# A nanobody interface with an Enterobacter tail fiber assembly protein

A glutamine near the C-terminus of the target, a tail fiber assembly protein from Enterobacter, lay surrounded by the CDR3 loop of the starting nanobody. All structures and outcomes reported here were computed with a structural model and, although plausible, were not verified by experiment.

Target sequence: MMKTYALVDENGSIKNIILWDGKDPIELDDGIQAIDCASEACMIGGVFREGKFYPPVADELTKEELQAQAEQLKSSSMDYAKDMISVLQDAVDLEMASETELTRLQEFKRYRVLLSRIDTSLAPEIKWPQVPVGQ

Starting nanobody: QVQLVESGGGLVQAGGSLRLSCAASGFFFPVWRMEWYRQAPGKEREGVASINGFGHGTRYADSVKGRFTISRDNAKNTVYLQMNSLKPEDTAVYYCNVVNDGVDGPPIEYWGQGTQVTVSA

Structure prediction before any mutation:
């Protein structure tokens, strides 16, 4: 079974990501090790340190620009949640909701609550909630 | 209902350029990180480029840095890979990938079916 592996250099920097079964021989450059990251998000430019993966820290943007991006993301995500909740709640109110729609309504309500608690002044050190997916 | 459809692949001579597109549907595109991966015959699928939600925070594998540019158009739900100065070693199937990695759950990702890029000497 293929799994996601981070290719990490001797400084803990993630140089690339590969899909690998963890068993077949692979060619790794000197000083590179492959570390399983299937249970945590990993990305090129991130860091692996003390058994944990961290996202890339260095961006080209100023603190003010990063905060503005976070504010835009929060606002857009709140609007999306509002629209989804509105339609799903209508289905519930009209007794037309499927079991799936009832579940999704709760997921989006939870998502909106978590979004409302985001402090964008902490950008880029923000822990974003996971947007609901699926039907 | 999540769908990722890659296009724009083809045959090109070394030194040439191609632009790949990945059209996305079925999810709230702006909050998702979009990525390109590639897989050459007999090799592992490897990362090529990544772009965060609102179009900033691009990352590249060293082998393509300076030659490839990832971008996204949130209004069209599309991510692009501009590939310049192509080399035979860029020959691969290129896959679009989308990741939702919020902290309150394990990462969720979806993959396209891929588009072939062949670079002749």
């Amino acid at each position: 079974m293929m799994k996601t592996y981070a290719l990490v250099d001797e400084n803990g920097s993630i140089k690339n990501i590969i899909l690998w079964d963890g068993k077949d021989p692979i060619e790794l450059d000197d000083g590179i090790q492959a570390i399983d990251c299937a249970s945590e998000a990993c990305m090129i430019g991130g860091v692996f340190r003390e058994g944990k993966f961290y996202p890339p820290v260095a961006d080209e943007l100023t603190k003010e620009e990063l905060q503005a991006q976070a504010e835009q993301l929060k606002s857009s995500s709140m609007d999306y949640a509002k629209d989804m909740i509105s339609v799903l709640q209508d289905a519930v109110d009209l007794e037309m909701a499927s079991e799936t729609e009832l579940t999704r309504l709760q997921e989006f309500k939870r998502y909106r609550v978590l979004l409302s608690r985001i402090d964008t002044s902490l950008a880029p050190e923000i822990k974003w909630p996971q947007v609901p997916v699926g039907q | 209902q999540v769908q990722l459809v890659e296009s724009g692949g083809g045959l090109v001579q070394a030194g040439g350029s191609l632009r790949l597109s990945c059209a996305a549907s079925g999810f709230f595109f702006p909050v998702w990180r979009m990525e390109w991966y590639r897989q050459a015959p007999g090799k592992e699928r490897e990362g090529v480029a990544s772009i965060n939600g609102f179009g900033h925070g691009t990352r590249y594998a060293d082998s393509v840095k300076g030659r490839f540019t990832i971008s996204r158009d949130n209004a069209k739900n599309t991510v692009y890979l501009q590939m310049n100065s192509l080399k035979p070693e860029d020959t691969a199937v290129y896959y679009c990938n989308v990741v939702n990695d919020g902290v309150d759950g394990p990462p969720i990702e979806y993959w396209g079916q891929g588009t072939q890029v062949t670079v002749s000497a």

Residues were numbered sequentially along each chain, without an antibody scheme. CDR3 met that glutamine, target Gln130, while CDR1 and CDR2 reached a helix bearing target Leu73, Ser76 and Tyr80. The framework lay along the target strand from Lys15 to Leu19.

Each step made substitutions in the current lead, initially the starting nanobody. They were carried forward only if the variant ranked higher.

## The framework edge and loop contacts

Step 1 combined Val48→Ile in the framework with Tyr110→Val in CDR3, and the variant ranked far lower. The original residues had only grazed target Ile44 and Val133, respectively, yet the variant could not be placed reliably. Such marginal contacts did not explain the result, and an effect on the nanobody's own structure was one possibility.

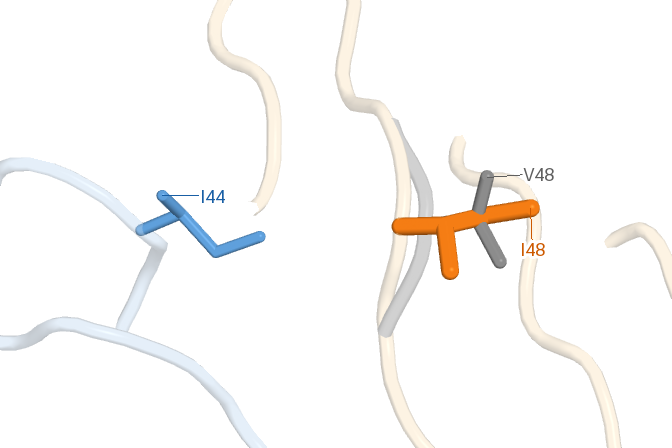
Val48→Ile beside target Ile44, overlaid on the earlier pose, with the old side chain gray, the new one orange and the target blue. The close-ups each come from a single predicted structure, whose polar contacts are dashed; the description keeps to bonds found in a majority of the models.

In step 2, Phe54→Ile in CDR2, with Gly105→Asn and Tyr110→Glu in CDR3, left the ranking about unchanged. Ile54 preserved the hydrophobic contact with target Leu73, Asn105 added a hydrogen bond to target Gln130, and Glu110 found no steady partner. Binder Asn100 lost its hydrogen bonds to target Gln130 and Val131, so gains and losses may have cancelled.

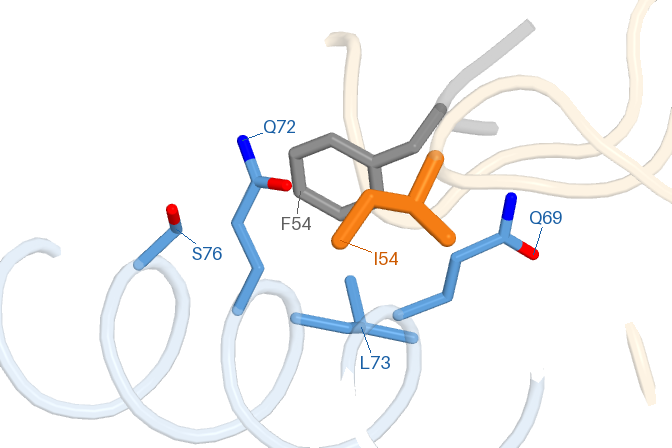
Phe54→Ile among target Gln69, Gln72, Leu73 and Ser76.

Step 3 paired Phe28→Leu in CDR1 with Asp104→Glu in CDR3 and came out roughly level with the current lead. Leu28 gave up the ring's packing against target Ser76 and Tyr80, although binder Phe27 moved against Tyr80, perhaps compensating. Asp104 had formed a salt bridge with target Arg110 and a hydrogen bond to the backbone of target Gln130. The longer glutamate rested against target Lys127 instead.

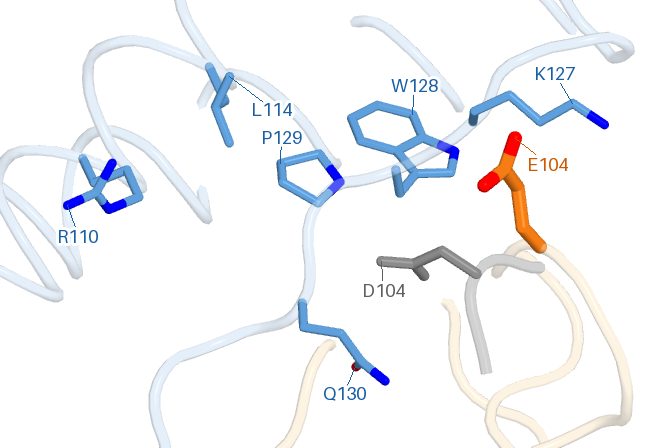
Asp104→Glu with target Arg110, Lys127 and Gln130.

## The framework strand and neighboring loops

Step 4 introduced Gly47→His in the framework and Asn100→Leu and Gly105→Leu in CDR3; the modelled interface deteriorated sharply. No dependable pose remained. Gly47 had hydrogen-bonded through its backbone to target Asn16 and Ile17, an arrangement that a side chain might crowd. Leucine could not reproduce the side-chain hydrogen bond from Asn100 to the backbone of target Val131, while Gly105 had only brushed target Gln130.

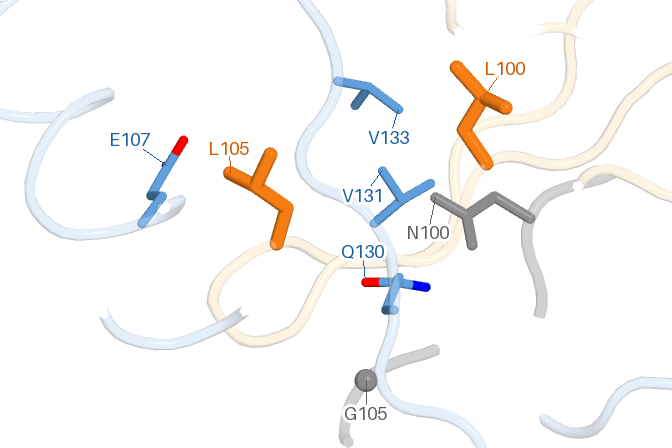
Asn100→Leu and Gly105→Leu, overlaid on the earlier pose, near target Gln130, Val131 and Val133.

The step 5 variant, carrying Gly47→His, Phe54→Ser and Asn100→Val, was far inferior by the score. Its position on the target was uncertain. Besides altering the same two hydrogen-bonding positions as step 4, it put a small polar group where Phe54 had covered target Leu73. Any of these changes could have contributed.

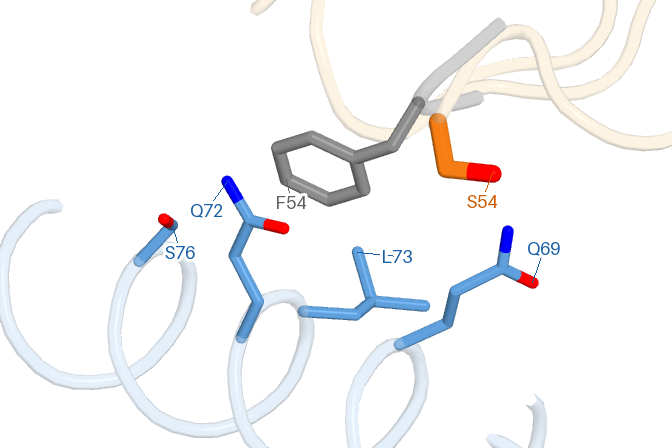
Phe54→Ser, overlaid on the earlier pose, facing target Gln69, Gln72, Leu73 and Ser76.

With Phe28→Leu, Gly47→Ile and Asp104→Gln, step 6 came out far behind in the prediction. Again no reliable complex emerged. Step 3 had tolerated both Leu28 and loss of the salt bridge to target Arg110, which made the branched side chain at position 47, beside target Asn16 and Ile17, the likeliest cause.

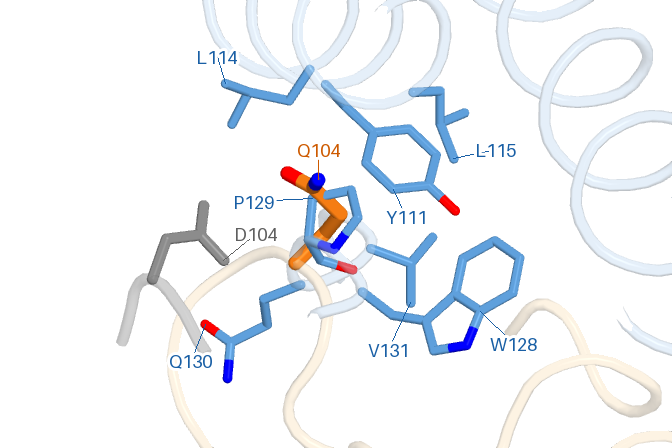
Asp104→Gln, overlaid on the earlier pose, near target Trp128, Pro129 and Gln130.

## The target's C-terminal segment and helix

Step 7 applied Asp104→Ala, Pro106→Ser and Ile108→Asn to CDR3 without appreciably changing the rank. All three original residues had engaged target Gln130. Ala104 and Ser106 now lay loosely near target Ser39 and Glu40, Asn108 had no persistent contact, and the salt bridge was gone. This stretch of CDR3 appeared to contribute less than its contacts suggested.

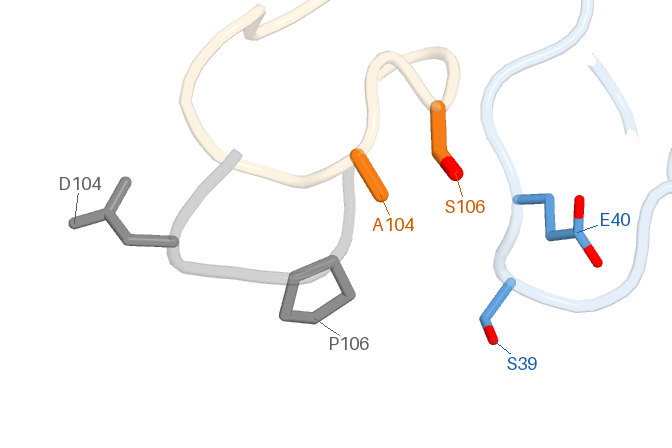
Asp104→Ala and Pro106→Ser near target Ser39 and Glu40, with the old binder overlaid on the new pose.

Val48→Asn, Phe54→Tyr and Pro106→Gly made step 8 neither clearly superior nor inferior by the score. Asn48, like valine, only skirted target Ile44. Tyr54 exchanged packing against target Leu73 for packing and a hydrogen bond at target Ser76, as suited its added hydroxyl. That gain may have been offset by the hydrogen bonds lost between binder positions 100 and 106 and the target's C-terminal segment.

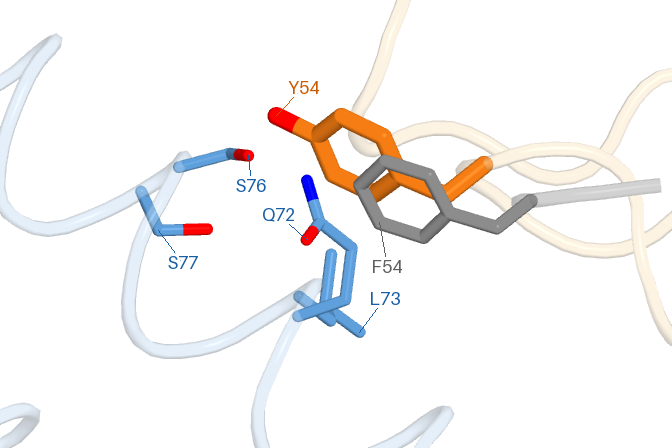
Phe54→Tyr alongside target Gln72, Leu73, Ser76 and Ser77.

Step 9, comprising Phe28→Ile and Val103→Gln, also ranked about level. Ile28 lost touch with target Ser76 and Tyr80. In CDR3, Val103 had leaned on target Lys127 and shared a backbone hydrogen bond with target Trp128. The longer Gln103 lay along target Trp128, Pro129 and Gln130 as binder Asp104 released the latter two, apparently an even trade.

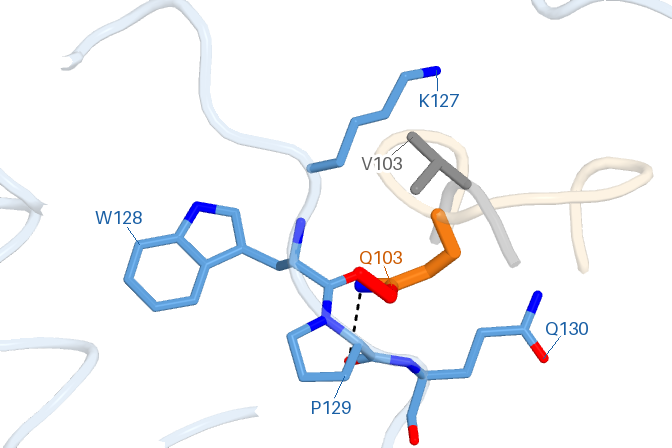
Val103→Gln beside target Lys127, Trp128, Pro129 and Gln130.

In step 10, Gly47→Tyr, Gly102→Leu and Val103→Phe together ranked far below the current lead. The model found no convincing placement. The larger CDR3 side chains may have fitted poorly around target Trp128, but the variant also shared with steps 4 to 6 the loss of the glycine beside target Ile17.

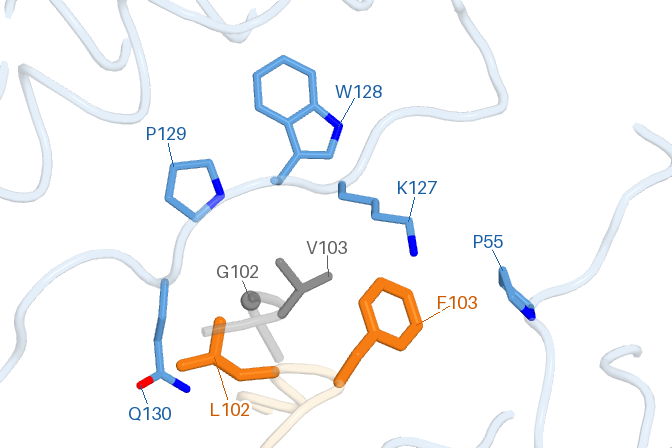
Val103→Phe and Gly102→Leu, overlaid on the earlier pose, near target Pro55 and Lys127 through Gln130.

Step 11 brought together Phe54→Pro, Asn100→Leu and Asp101→Glu, and the modelled interface deteriorated greatly. The original residues had contacted target Leu73, Gln130 and Ala41, respectively; the variant had no trustworthy pose despite retaining Gly47. Proline might have distorted CDR2, and leucine lacked the amide that bonded to target Val131, but the effects could not be separated.

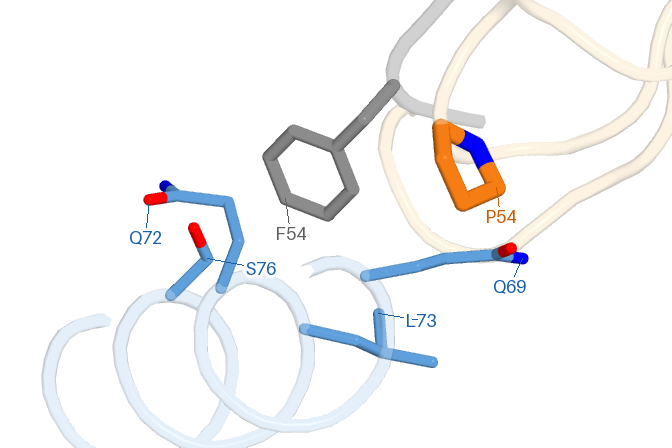
Phe54→Pro with target Gln69, Gln72, Leu73 and Ser76.

## CDR2 and the adjoining framework

Step 12 joined Val48→Asn with Asn52→Asp in CDR2 and came out far ahead in the prediction, becoming the current lead. Position 48 still only grazed target Ile44, and position 52 had no steady target contact before or after. Elsewhere, binder His56 gained a hydrogen bond to target Gln72 and binder Val2 met target Val133, while binder Val31 left target Val131.

These contacts did not readily explain so large a gain, which suggested an indirect effect on loop shape or charge. Asn48 had brought no net benefit in step 8, hinting at Asp52 or the pairing, although neither substitution was tested alone.

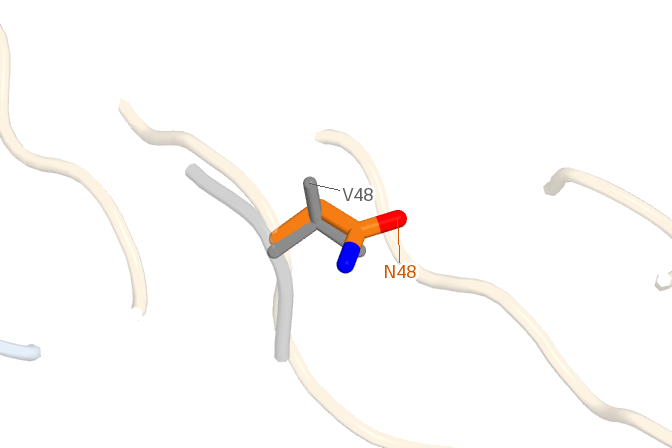
Val48→Asn, with no target residue near enough to be drawn.

## The loops between the helix and the C-terminus

Phe28→Ile and Asn100→Gly, in step 13, ranked lower than the current lead. Ile28 remained engaged, against target Ser77, Tyr80 and Val131. Gly100, however, lost the hydrogen bonds to target Gln130 and Val131 and merely approached target Glu40. Because Ile28 had been tolerated in step 9, removal of the asparagine seemed the likelier cause, although the lead had since changed.

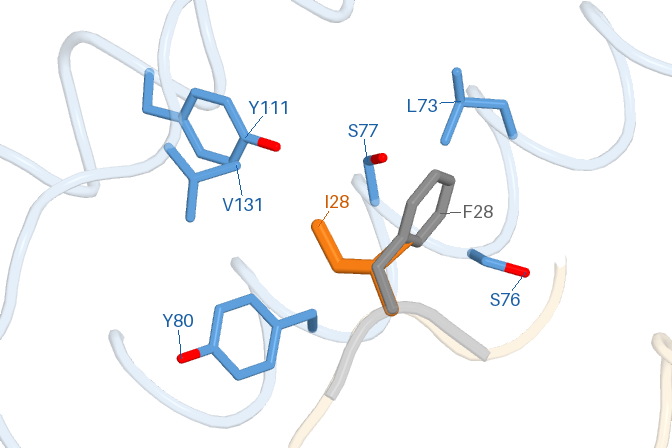
Phe28→Ile near target Ser76, Ser77, Tyr80 and Val131, with the old binder overlaid on the new pose.

Step 14 made the CDR3 substitutions Val103→Ile, Asp104→Val and Pro107→His, and was far inferior by the score. Ile103 lay against target Trp128 through Gln130 but lacked the backbone bond to Trp128. Nonpolar Val104 lost the salt bridge to target Arg110 and the hydrogen bond to target Gln130, and His107 loosened the contact with target Ser39. Losing Asp104 had been tolerated in steps 3 and 7, so the combined losses may have mattered more than the salt bridge itself.

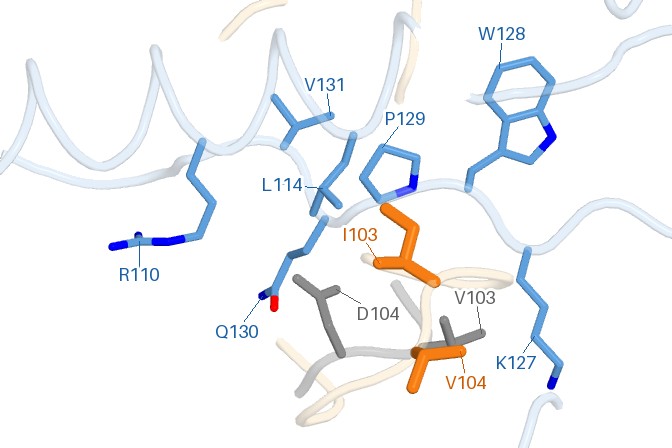
Asp104→Val and Val103→Ile with target Arg110 and Lys127 through Val131.

In step 15, Phe54→Lys, Asn100→Tyr and Gly102→Ser improved the modelled interface, and the variant became the current lead. Phe54 had by then rested against target Gln72, Leu73 and Ser76; Lys54 met target Leu73 and Trp128, plausibly through its long aliphatic stem. Tyr100 kept a hydrogen bond to the backbone of target Val131 and packed against both that residue and target Gln130, combining a polar tip with a broad ring. Ser102, like the glycine, made only slight contact.

The pose also shifted. Binder Gly55 gained a backbone hydrogen bond with target Ala58, binder Phe28 reached target Ser77, and binder Val31 replaced binder Trp32 against target Val131. No single substitution could be credited.

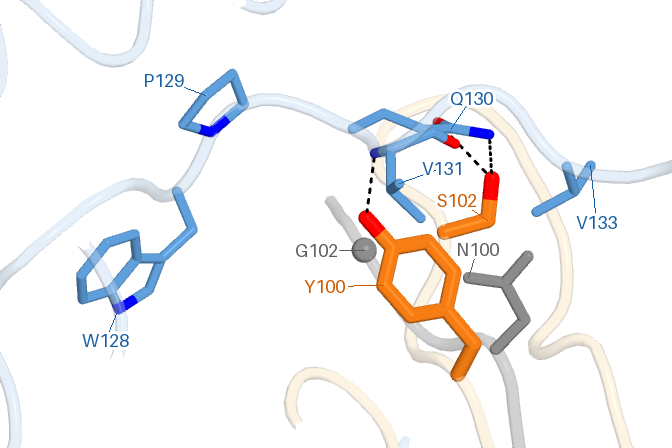
Asn100→Tyr and Gly102→Ser beside target Trp128 through Val131 and Val133.

Step 16 combined Pro30→Ser in CDR1 with Ile108→Pro in CDR3 and fell far behind in the prediction. Pro30 had scarcely reached target Leu73 and Ser76, whereas Ile108 had settled against target Val133. The variant could not be positioned with confidence. Removing one proline and adding another may have altered both loop backbones, besides sacrificing the isoleucine's packing.

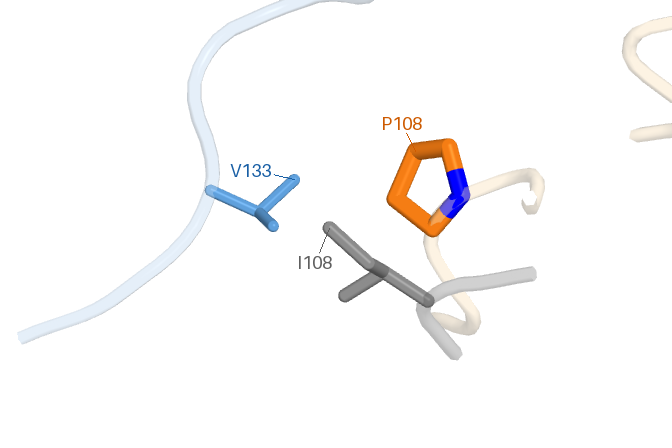
Ile108→Pro next to target Val133.

With Phe28→Pro and Pro106→Tyr, step 17 ranked lower. Pro28 retained target Tyr80 but not target Ser76 or Ser77, while Tyr106 lay against target Ala38, replacing a faint contact with target Ser39. Binder Arg33 gained hydrogen bonds to the backbone of target Glu40 and Cys42, but binder Gly55 and Thr58 lost theirs to target Gln69 and Glu60. The new contacts apparently did not repay the losses.

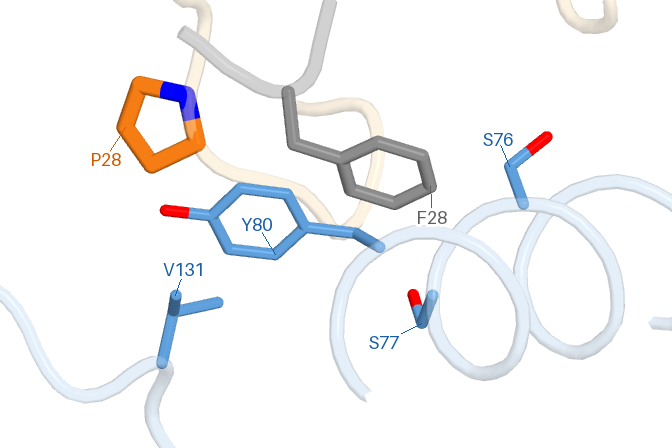
Phe28→Pro with target Ser76, Ser77, Tyr80 and Val131.

## The whole interface

The best design was that of step 15, which ranked far higher than the start and had a confidently predicted interface. It carried Val48→Asn, Asn52→Asp, Phe54→Lys, Asn100→Tyr and Gly102→Ser.

Final nanobody: QVQLVESGGGLVQAGGSLRLSCAASGFFFPVWRMEWYRQAPGKEREGNASIDGKGHGTRYADSVKGRFTISRDNAKNTVYLQMNSLKPEDTAVYYCNVVYDSVDGPPIEYWGQGTQVTVSA

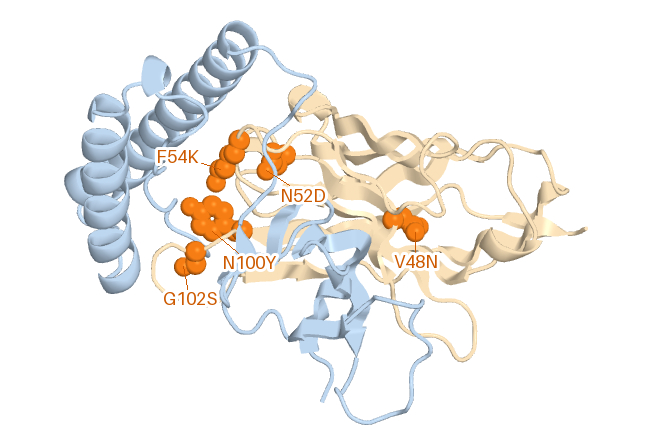
The final complex, with the target pale blue, the binder pale orange and side chains differing from the start as orange spheres.

The predictions favored a framework lying closely along the target strand. Binder Arg45 and Gly47 paired through their backbones with target Leu19 and Ile17, aromatic binder Tyr37 and Trp111 covered those hydrophobic side chains, and binder Asp62 formed a salt bridge with target Lys15. Binder Arg33, His56 and Arg59 covered the target patch around Met43, Ile44 and Pro56. Of these binder positions only 47 was varied, and every variant with a larger residue there ranked far lower, always alongside other substitutions.

In the loops, the predictions favored a side chain at position 100 able to hydrogen-bond to the backbone of target Val131, as asparagine and tyrosine did; variants with leucine, valine or glycine fell behind. Position 54 accepted sizeable side chains that reached the target helix, whereas serine and proline appeared only in low-ranking variants. Phe28 covered that helix broadly, though it was replaceable in the starting design, as was Asp104. The preferred design kept Asn48 with Asp52, and Lys54 with Tyr100 and Ser102, while avoiding bulk at position 47 and new prolines at positions 28, 54 and 108.